The target is a DUF2750 domain-containing protein from Oceanospirillales.

Target sequence: MCNPLISIALSHFQHGRLFAAVDQFRRRFSMQYEPLASETAMLASAGDLQRLDYFLLRAFETEEIWTLKQGNQWFSREVILPGHDPVIAMPLWPYRKMALDAALDVWDDCRPEATSLEYFMEELVPSFIVSGIQLDVMPREDRPGCLITAEKLNSILEGIMDAGEYRLDG

Starting minibinder sequence: EPSIPLDVEIEDDGNVTTTRIRRRLGDAILIDIRVRYRDDDGRIVEELTRIRIDENGVTILRRLRERNLP

Here is the predicted structure of the unmutated complex.
């Protein structure tokens, strides 16, 4: 069931127009500040690409991304997959509650922290490209979510901004 | 899906305390290892490693002791 307001908003794929259209959609529908129970159930069995798609959809709706801070530092962790070299990755969620639930699981002094989507795209992702920090999108309790390089995530984000109406139709 | 606890081990040699908690999560074994010690500056340090063992192999998530993102 395609929401016609979402379809109209997605037809504006210029930078700034996309953000304005998303903001207008938010104002007309009660904004979601945490996943719905049905979404949580779906995510329990979701593969990596579904997790990435969910993150992108919700992050563009809210214009925020959520992660963790430990002290004054952005949290990152080493991720070692079977048969792969270690990588350092920063976790990402579209909602505060997801970050909070993960912080409570980890037991260290982490707290949820947000940045605007604009700041994330313009400042953090480029710095991660330089430093080689990867992104762990929608991590699971016991393993990563969609583990993606900052270069690849940047390409996806730029593609959405340039022609994103075709990728945000939920 | 709730995990099923299997065992807890605590080793303490006076300098370093290591706690290992093993759980079953579905078809996987989940092992959380917490290492606590006092560093050279007297600060208490805790390091956490989560290990998942399943049919695909071993996945490790390790909190970096140092938070120095480049």
């Amino acid at each position: 069931m395609c929401n016609p307001l979402i379809s109209i908003a997605l037809s504006h794929f210029q930078h700034g127009r996309l953000f304005a259209a998303v903001d207008q959609f938010r104002r007309r529908f009660s904004m979601q500040y945490e996943p719905l129970a049905s979404e949580t159930a779906m995510l329990a069995s979701a593969g990596d690409l579904q997790r990435l798609d969910y993150f992108l959809l919700r992050a563009f709706e809210t214009e925020e991304i959520w992660t963790l801070k430990q002290g004054n530092q952005w949290f990152s962790r080493e991720v070692i997959l079977p048969g792969h070299d270690p990588v350092i990755a920063m976790p990402l969620w579209p909602y505060r509650k997801m970050a909070l639930d993960a912080a409570l699981d980890v037991w260290d002094d982490c707290r949820p922290e947000a940045t605007s989507l604009e700041y994330f795209m313009e400042e953090l992702v480029p710095s991660f490209i330089v430093s080689g920090i990867q992104l762990d999108v929608m991590p699971r309790e016991d393993r990563p979510g969609c583990l993606i390089t900052a270069e690849k995530l940047n390409s996806i984000l730029e593609g959405i901004m340039d022609a994103g109406e075709y990728r945000l139709d939920g | 899906e709730p995990s099923i606890p299997l065992d807890v081990e605590i080793e303490d040699d006076g300098n370093v305390t290591t706690t290992r908690i093993r759980r079953r999560l579905g078809d996987a074994i989940l092992i959380d290892i917490r290492v606590r010690y006092r560093d050279d500056d007297g600060r208490i340090v805790e390091e956490l490693t989560r290990i998942r063992i399943d049919e695909n192999g071993v996945t490790i998530l390790r909190r970096l002791r140092e938070r120095n993102l480049p």

Every structure here, and every gain, loss or tie in binding, is a computed estimate rather than a measurement.

With binder Leu25 to Glu, Leu30 to His, Thr59 to Phe and Arg67 to Thr, is binding better or worse than in the reference, the best design so far? Much worse, by prediction, and no reliable complex emerges. In the starting design, both leucines rest against target Asp142, while Thr59 and Arg67 only graze the target. Glu25 may bring repulsion to that acidic site, though the mutations cannot be judged separately.

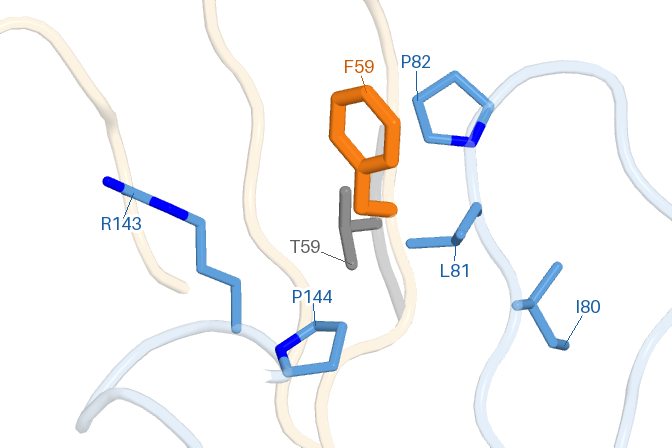
Thr59 to Phe is overlaid on the reference pose near target Ile80, Leu81 and Pro82, with old side chains gray, new ones orange and target residues blue. Only one of the repeated predictions is pictured each time, with dashes for its possible hydrogen bonds; a bond that most other predictions lack is treated as absent in the text.

Up, down or flat: where does binding go with Ile44 to Val, Leu61 to Ile, Arg62 to Gln and Leu64 to Tyr? Predicted binding goes sharply down, with no dependable pose. Binder Ile44 and Leu64 have no stable target contacts, whereas Leu61 lies against target Arg77 and Val79. Binder Arg62 pairs backbones with target Glu78 and also forms a salt bridge to it, which neutral glutamine cannot keep.

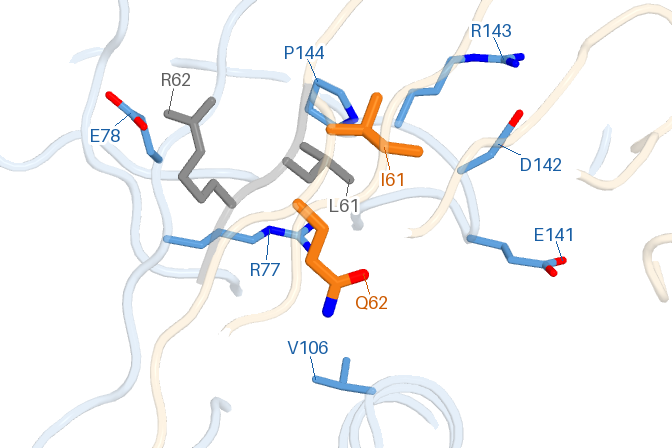
Leu61 to Ile and Arg62 to Gln are overlaid on the reference pose near target Arg77, Glu78 and Arg143.

Would Leu48 to Val, Leu61 to Ile and Leu64 to Gly hurt the binder's grip? No, they are predicted to improve it, and this variant becomes the reference. Binder Val48 keeps the contact with target Val106 and adds Trp107. Ile61 retains target Arg77 and Val79 while also reaching Trp107 and Arg143. Gly64 gains a backbone hydrogen bond with target Ser76, perhaps because glycine lets the loop bend where leucine could not. Binder Arg63 loses its packing on target Phe75, but the set comes out ahead.

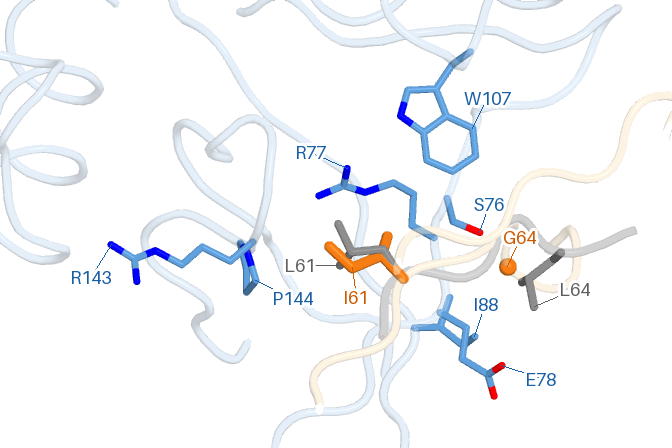
Leu61 to Ile and Leu64 to Gly are shown with target Ser76, Arg77, Trp107 and Arg143.

What happens when the binder carries Leu30 to Ser, Gly57 to Leu and Glu66 to Asp? Binding probably deteriorates badly, as the model finds no convincing complex. Serine may not reproduce leucine's fit against target Asp142, and Leu57 adds bulk to a loop that skims target Pro82. Glu66 has no lasting target contact to lose.

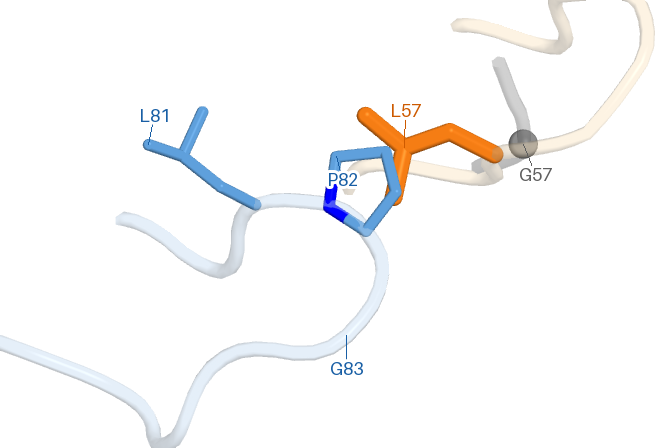
Gly57 to Leu is overlaid on the reference pose beside target Leu81, Pro82 and Gly83.

Is binding better or worse with Leu30 to Met, Ile61 to Val and Pro70 to Leu? Far worse in the prediction, which yields no trustworthy pose. All the new residues are hydrophobic, but shape may matter too. Valine shortens the side chain lying among target Arg77, Val79, Trp107 and Arg143, and methionine changes the fit against Asp142. Binder Pro70 only brushes the target in the reference.

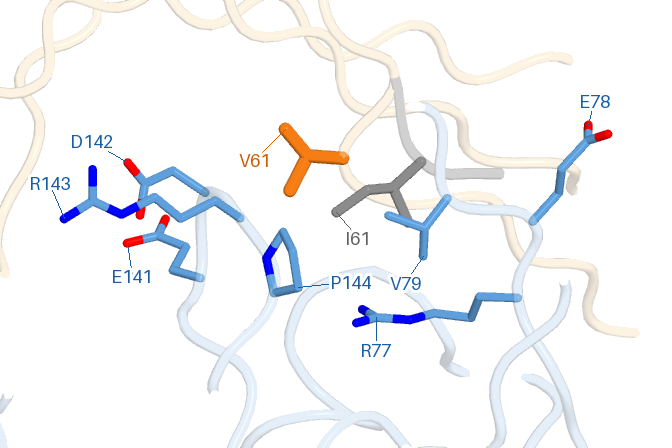
Ile61 to Val is overlaid on the reference pose near target Arg77, Val79 and Arg143.

Does Arg67 to Ile send binding up, down or flat? Up, according to the model, and the variant becomes the reference. In the binder's terminal loop, arginine hardly touches target Gln73, whereas isoleucine settles against Trp74, Ser76, Met90, Phe128 and Ile133. Binder Arg65 also gains packing on target Ile88 and Ile133 and a hydrogen bond to the Ser131 backbone. This lone mutation earns the credit, probably because a largely hydrophobic patch suits a nonpolar side chain better than a charged one.

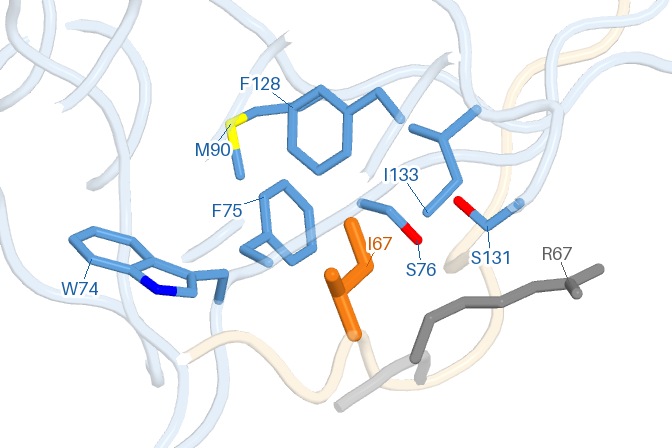
Arg67 to Ile is shown with target Trp74, Ser76, Met90, Phe128 and Ile133.

Would Glu46 to Leu, Ile60 to Leu, Arg62 to His and Gly64 to Ser weaken the grip? Yes, greatly, by prediction, leaving no credible pose. Removing Glu46 should ease repulsion from target Asp108. However, the other mutations alter the residues that pair backbones with target Ile80, Glu78 and Ser76, and mostly neutral histidine is a poor substitute in the Glu78 salt bridge.

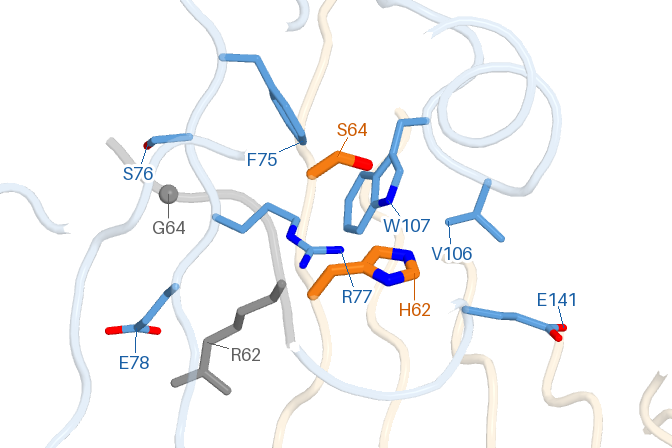
Arg62 to His and Gly64 to Ser are overlaid on the reference pose near target Ser76, Arg77 and Glu78.

What becomes of binding with Glu1 to Arg, Arg62 to Lys, Arg63 to Thr and Gly64 to Glu? It probably falls steeply, and the complex cannot be placed reliably. Lysine keeps the charge facing target Glu78 but lacks arginine's reach. Threonine cannot keep Arg63's salt bridge to target Asp109, and Glu64 may restrict the loop at target Ser76. Binder Glu1 has no steady partner on the target.

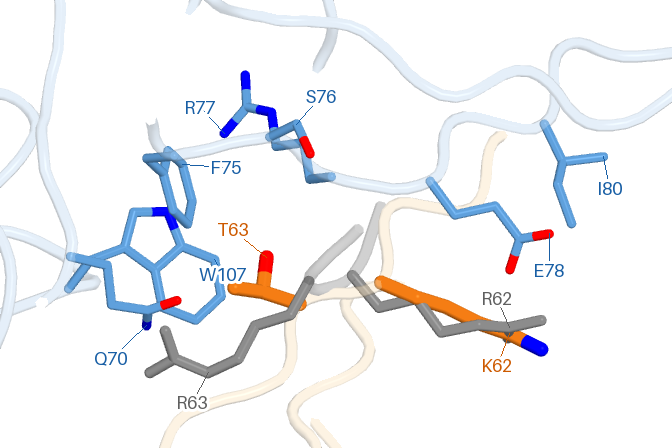
Arg63 to Thr and Arg62 to Lys are shown with target Gln70, Phe75 and Glu78.

How does the binder compare with the reference after Glu46 to Lys, Val58 to Pro and Glu66 to Phe? It fares much worse, as computed, with no secure pose. Lysine should suit nearby target Asp108 better than glutamate, binder Val58 only grazes target Ile80, Leu81 and Pro82, and binder Glu66 rests on target Gln73. These contacts offer no clear explanation for so large a drop.

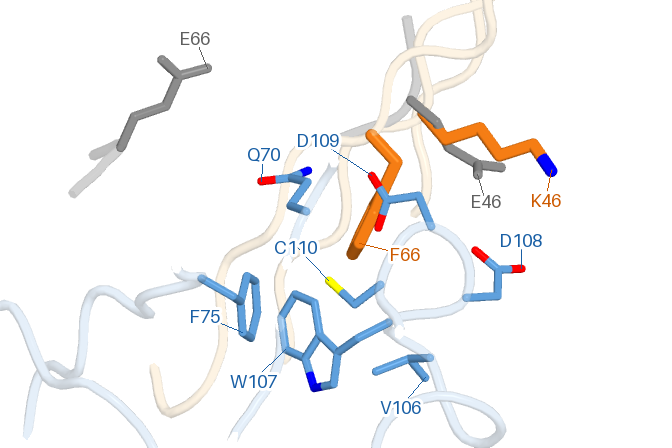
Glu66 to Phe and Glu46 to Lys are overlaid on the reference pose with target Gln70, Phe75 and Asp108.

Is binding up, down or flat with Leu25 to Asp, Leu30 to Ile and Arg62 to Gln? Far down, the model suggests, and no pose is dependable. Both leucines covering target Asp142 change, one to a like charge, and the salt bridge to target Glu78 becomes impossible. Either disturbance could account for the drop.

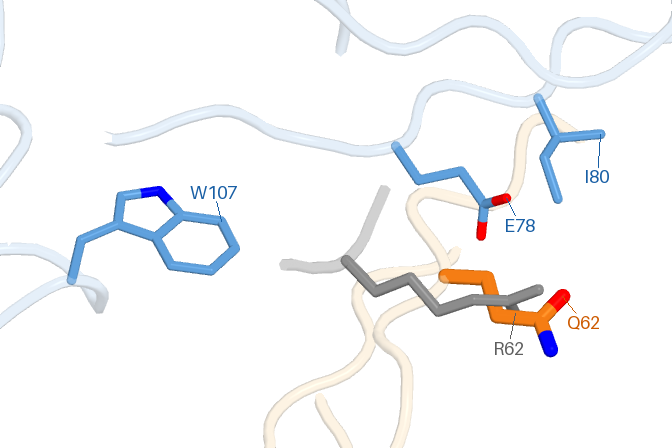
Arg62 to Gln is overlaid on the reference pose near target Glu78, Ile80 and Trp107.

Would Ile61 to Leu, Gly64 to Met, Ile67 to Arg and Pro70 to Gln hurt the grip? Yes, predicted binding weakens. Leu61 loses target Arg143, and Met64 trades the Ser76 backbone bond for packing on target Ile88. Arg67 leaves the hydrophobic patch, while the new glutamine loses proline's backbone bond to target Tyr119. Binder Arg23 gains a salt bridge to target Asp105, apparently too little to compensate.

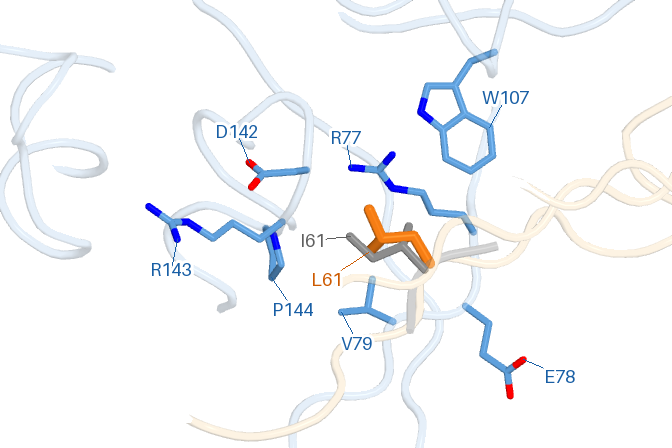
Ile61 to Leu is shown with target Arg77, Val79, Trp107 and Arg143.

What happens to binding with Asn56 to Asp? It probably stays level, and the reference is kept. Either residue makes only glancing contact with target Pro82, so this binder loop position seems to tolerate the added charge.

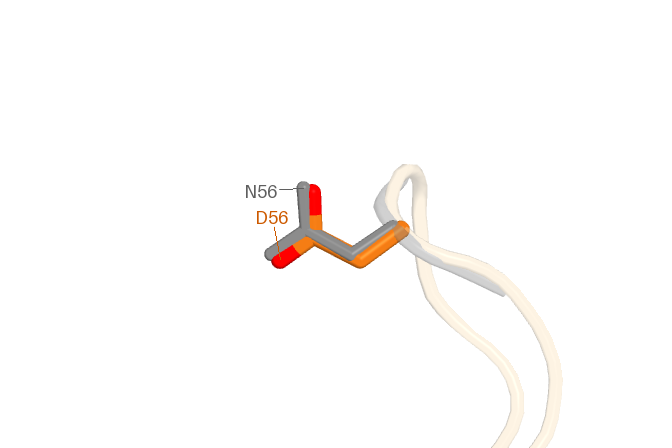
Asn56 to Asp is shown with no target residue close enough to be drawn.

Is the binder better or worse off with Leu30 to Asn, Arg62 to Ala and Asn68 to Thr? Predicted binding is far worse, without a reliable complex. Alanine can supply neither arginine's charge nor its packing against target Glu78, and asparagine replaces a nonpolar contact with target Asp142. Binder Asn68 scarcely meets target Gln73, making it a less likely cause.

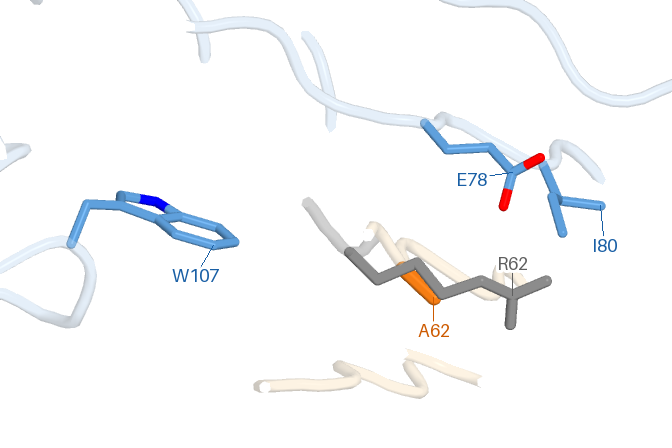
Arg62 to Ala is overlaid on the reference pose near target Glu78, Ile80 and Trp107.

Up, down or flat: what follows from Glu46 to Lys, Glu47 to Arg, Val58 to Pro and Glu66 to Phe? Computed binding goes up, and this variant becomes the reference. Lys46 removes the like charge near target Asp108, Phe66 adds target Gln70 to the Gln73 contact, and Pro58 stays peripheral. Binder Ile67 swaps packing on target Trp74 for a backbone hydrogen bond with it, while Val48 loses target Trp107 and Arg65 loses target Ile88. Only Arg47 separates this variant from the earlier one carrying Lys46, Pro58 and Phe66. It makes no stable target contact, so the contacts leave the reversal unexplained.

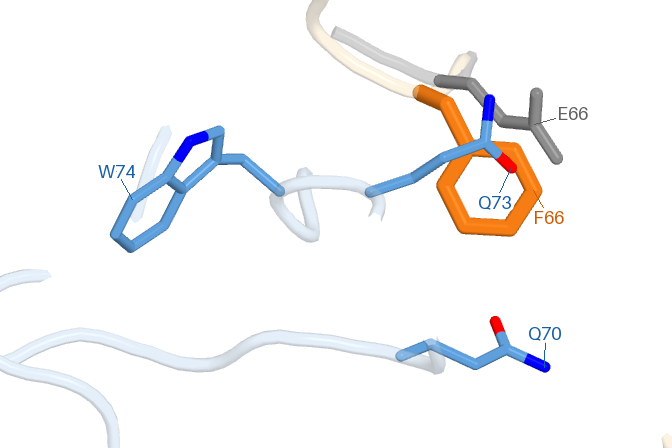
Glu66 to Phe is shown with target Gln70, Gln73 and Trp74.

Would Val45 to Gln, Pro58 to Val, Arg63 to Pro and Gly64 to Val loosen the grip? Yes, severely, by prediction. Pro63 gives up arginine's hydrogen bond to target Gln70, packing on Phe75 and salt bridge to Asp109. Val64 loses the backbone bond to target Ser76, and binder Ile67 slips off target Phe128. Contacts at binder positions 45 and 58 are unchanged, which suggests the damage lies where the strand turns into the terminal loop.

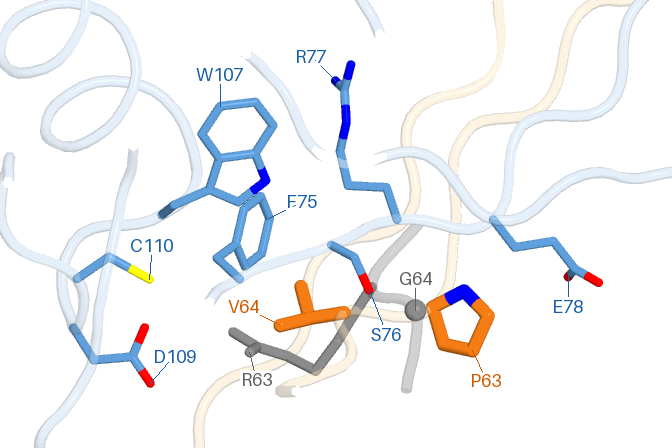
Arg63 to Pro and Gly64 to Val are shown with target Phe75, Ser76 and Asp109.

What happens with Arg34 to Lys, Ile60 to Val, Arg62 to Pro and Ile67 to Val? Binding probably deteriorates greatly, and no convincing pose remains. Proline lacks both the backbone hydrogen-bond donor and the charge that suit target Glu78. The valines offer less surface to target Ile80 and the Met90 patch, while binder Arg34 only skims target Asp105 and Val106.

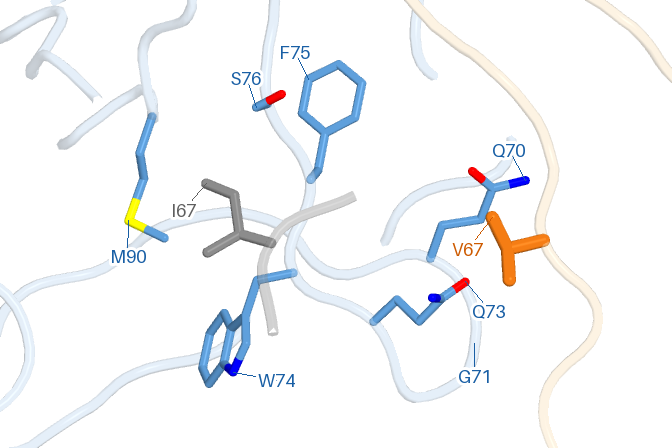
Ile67 to Val is overlaid on the reference pose near target Trp74, Ser76 and Met90.

The best design overall carries Lys46, Arg47, Val48, Pro58, Ile61, Gly64, Phe66 and Ile67, and is predicted to bind far better than the start, with a confidently modelled interface.

Final sequence: EPSIPLDVEIEDDGNVTTTRIRRRLGDAILIDIRVRYRDDDGRIVKRVTRIRIDENGPTIIRRGRFINLP

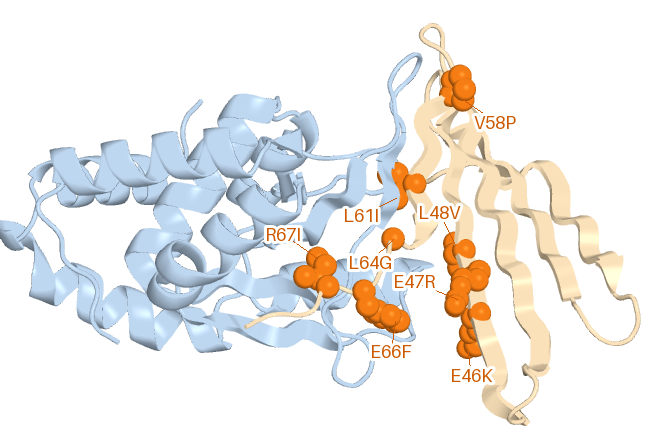
The final complex shows the target in pale blue, the binder in pale orange and the side chains that differ from the start as orange spheres.

The predictions favor a binder whose backbone pairs with target Ile80, Glu78, Ser76 and Trp74 through Ile60, Arg62, Gly64 and Ile67. The clearest side-chain preference is isoleucine over arginine at binder position 67, against target Met90, Phe128 and Ile133, with binder Leu69 covering target Trp74 and Leu124 nearby. Favored designs also place nonpolar Ile61 against target Val79 and Trp107, Val48 against Val106, and Leu25 and Leu30 against Asp142. Binder arginines 23, 50, 52, 62 and 63 meet target Glu141, Asp105, Asp142, Glu78 and Asp109, respectively.

The predictions argue against replacing binder Leu30, Arg62 or Gly64, putting an acid at position 25, or putting proline at 62 or 63. Those mutations always come with others, so each warning is an inference.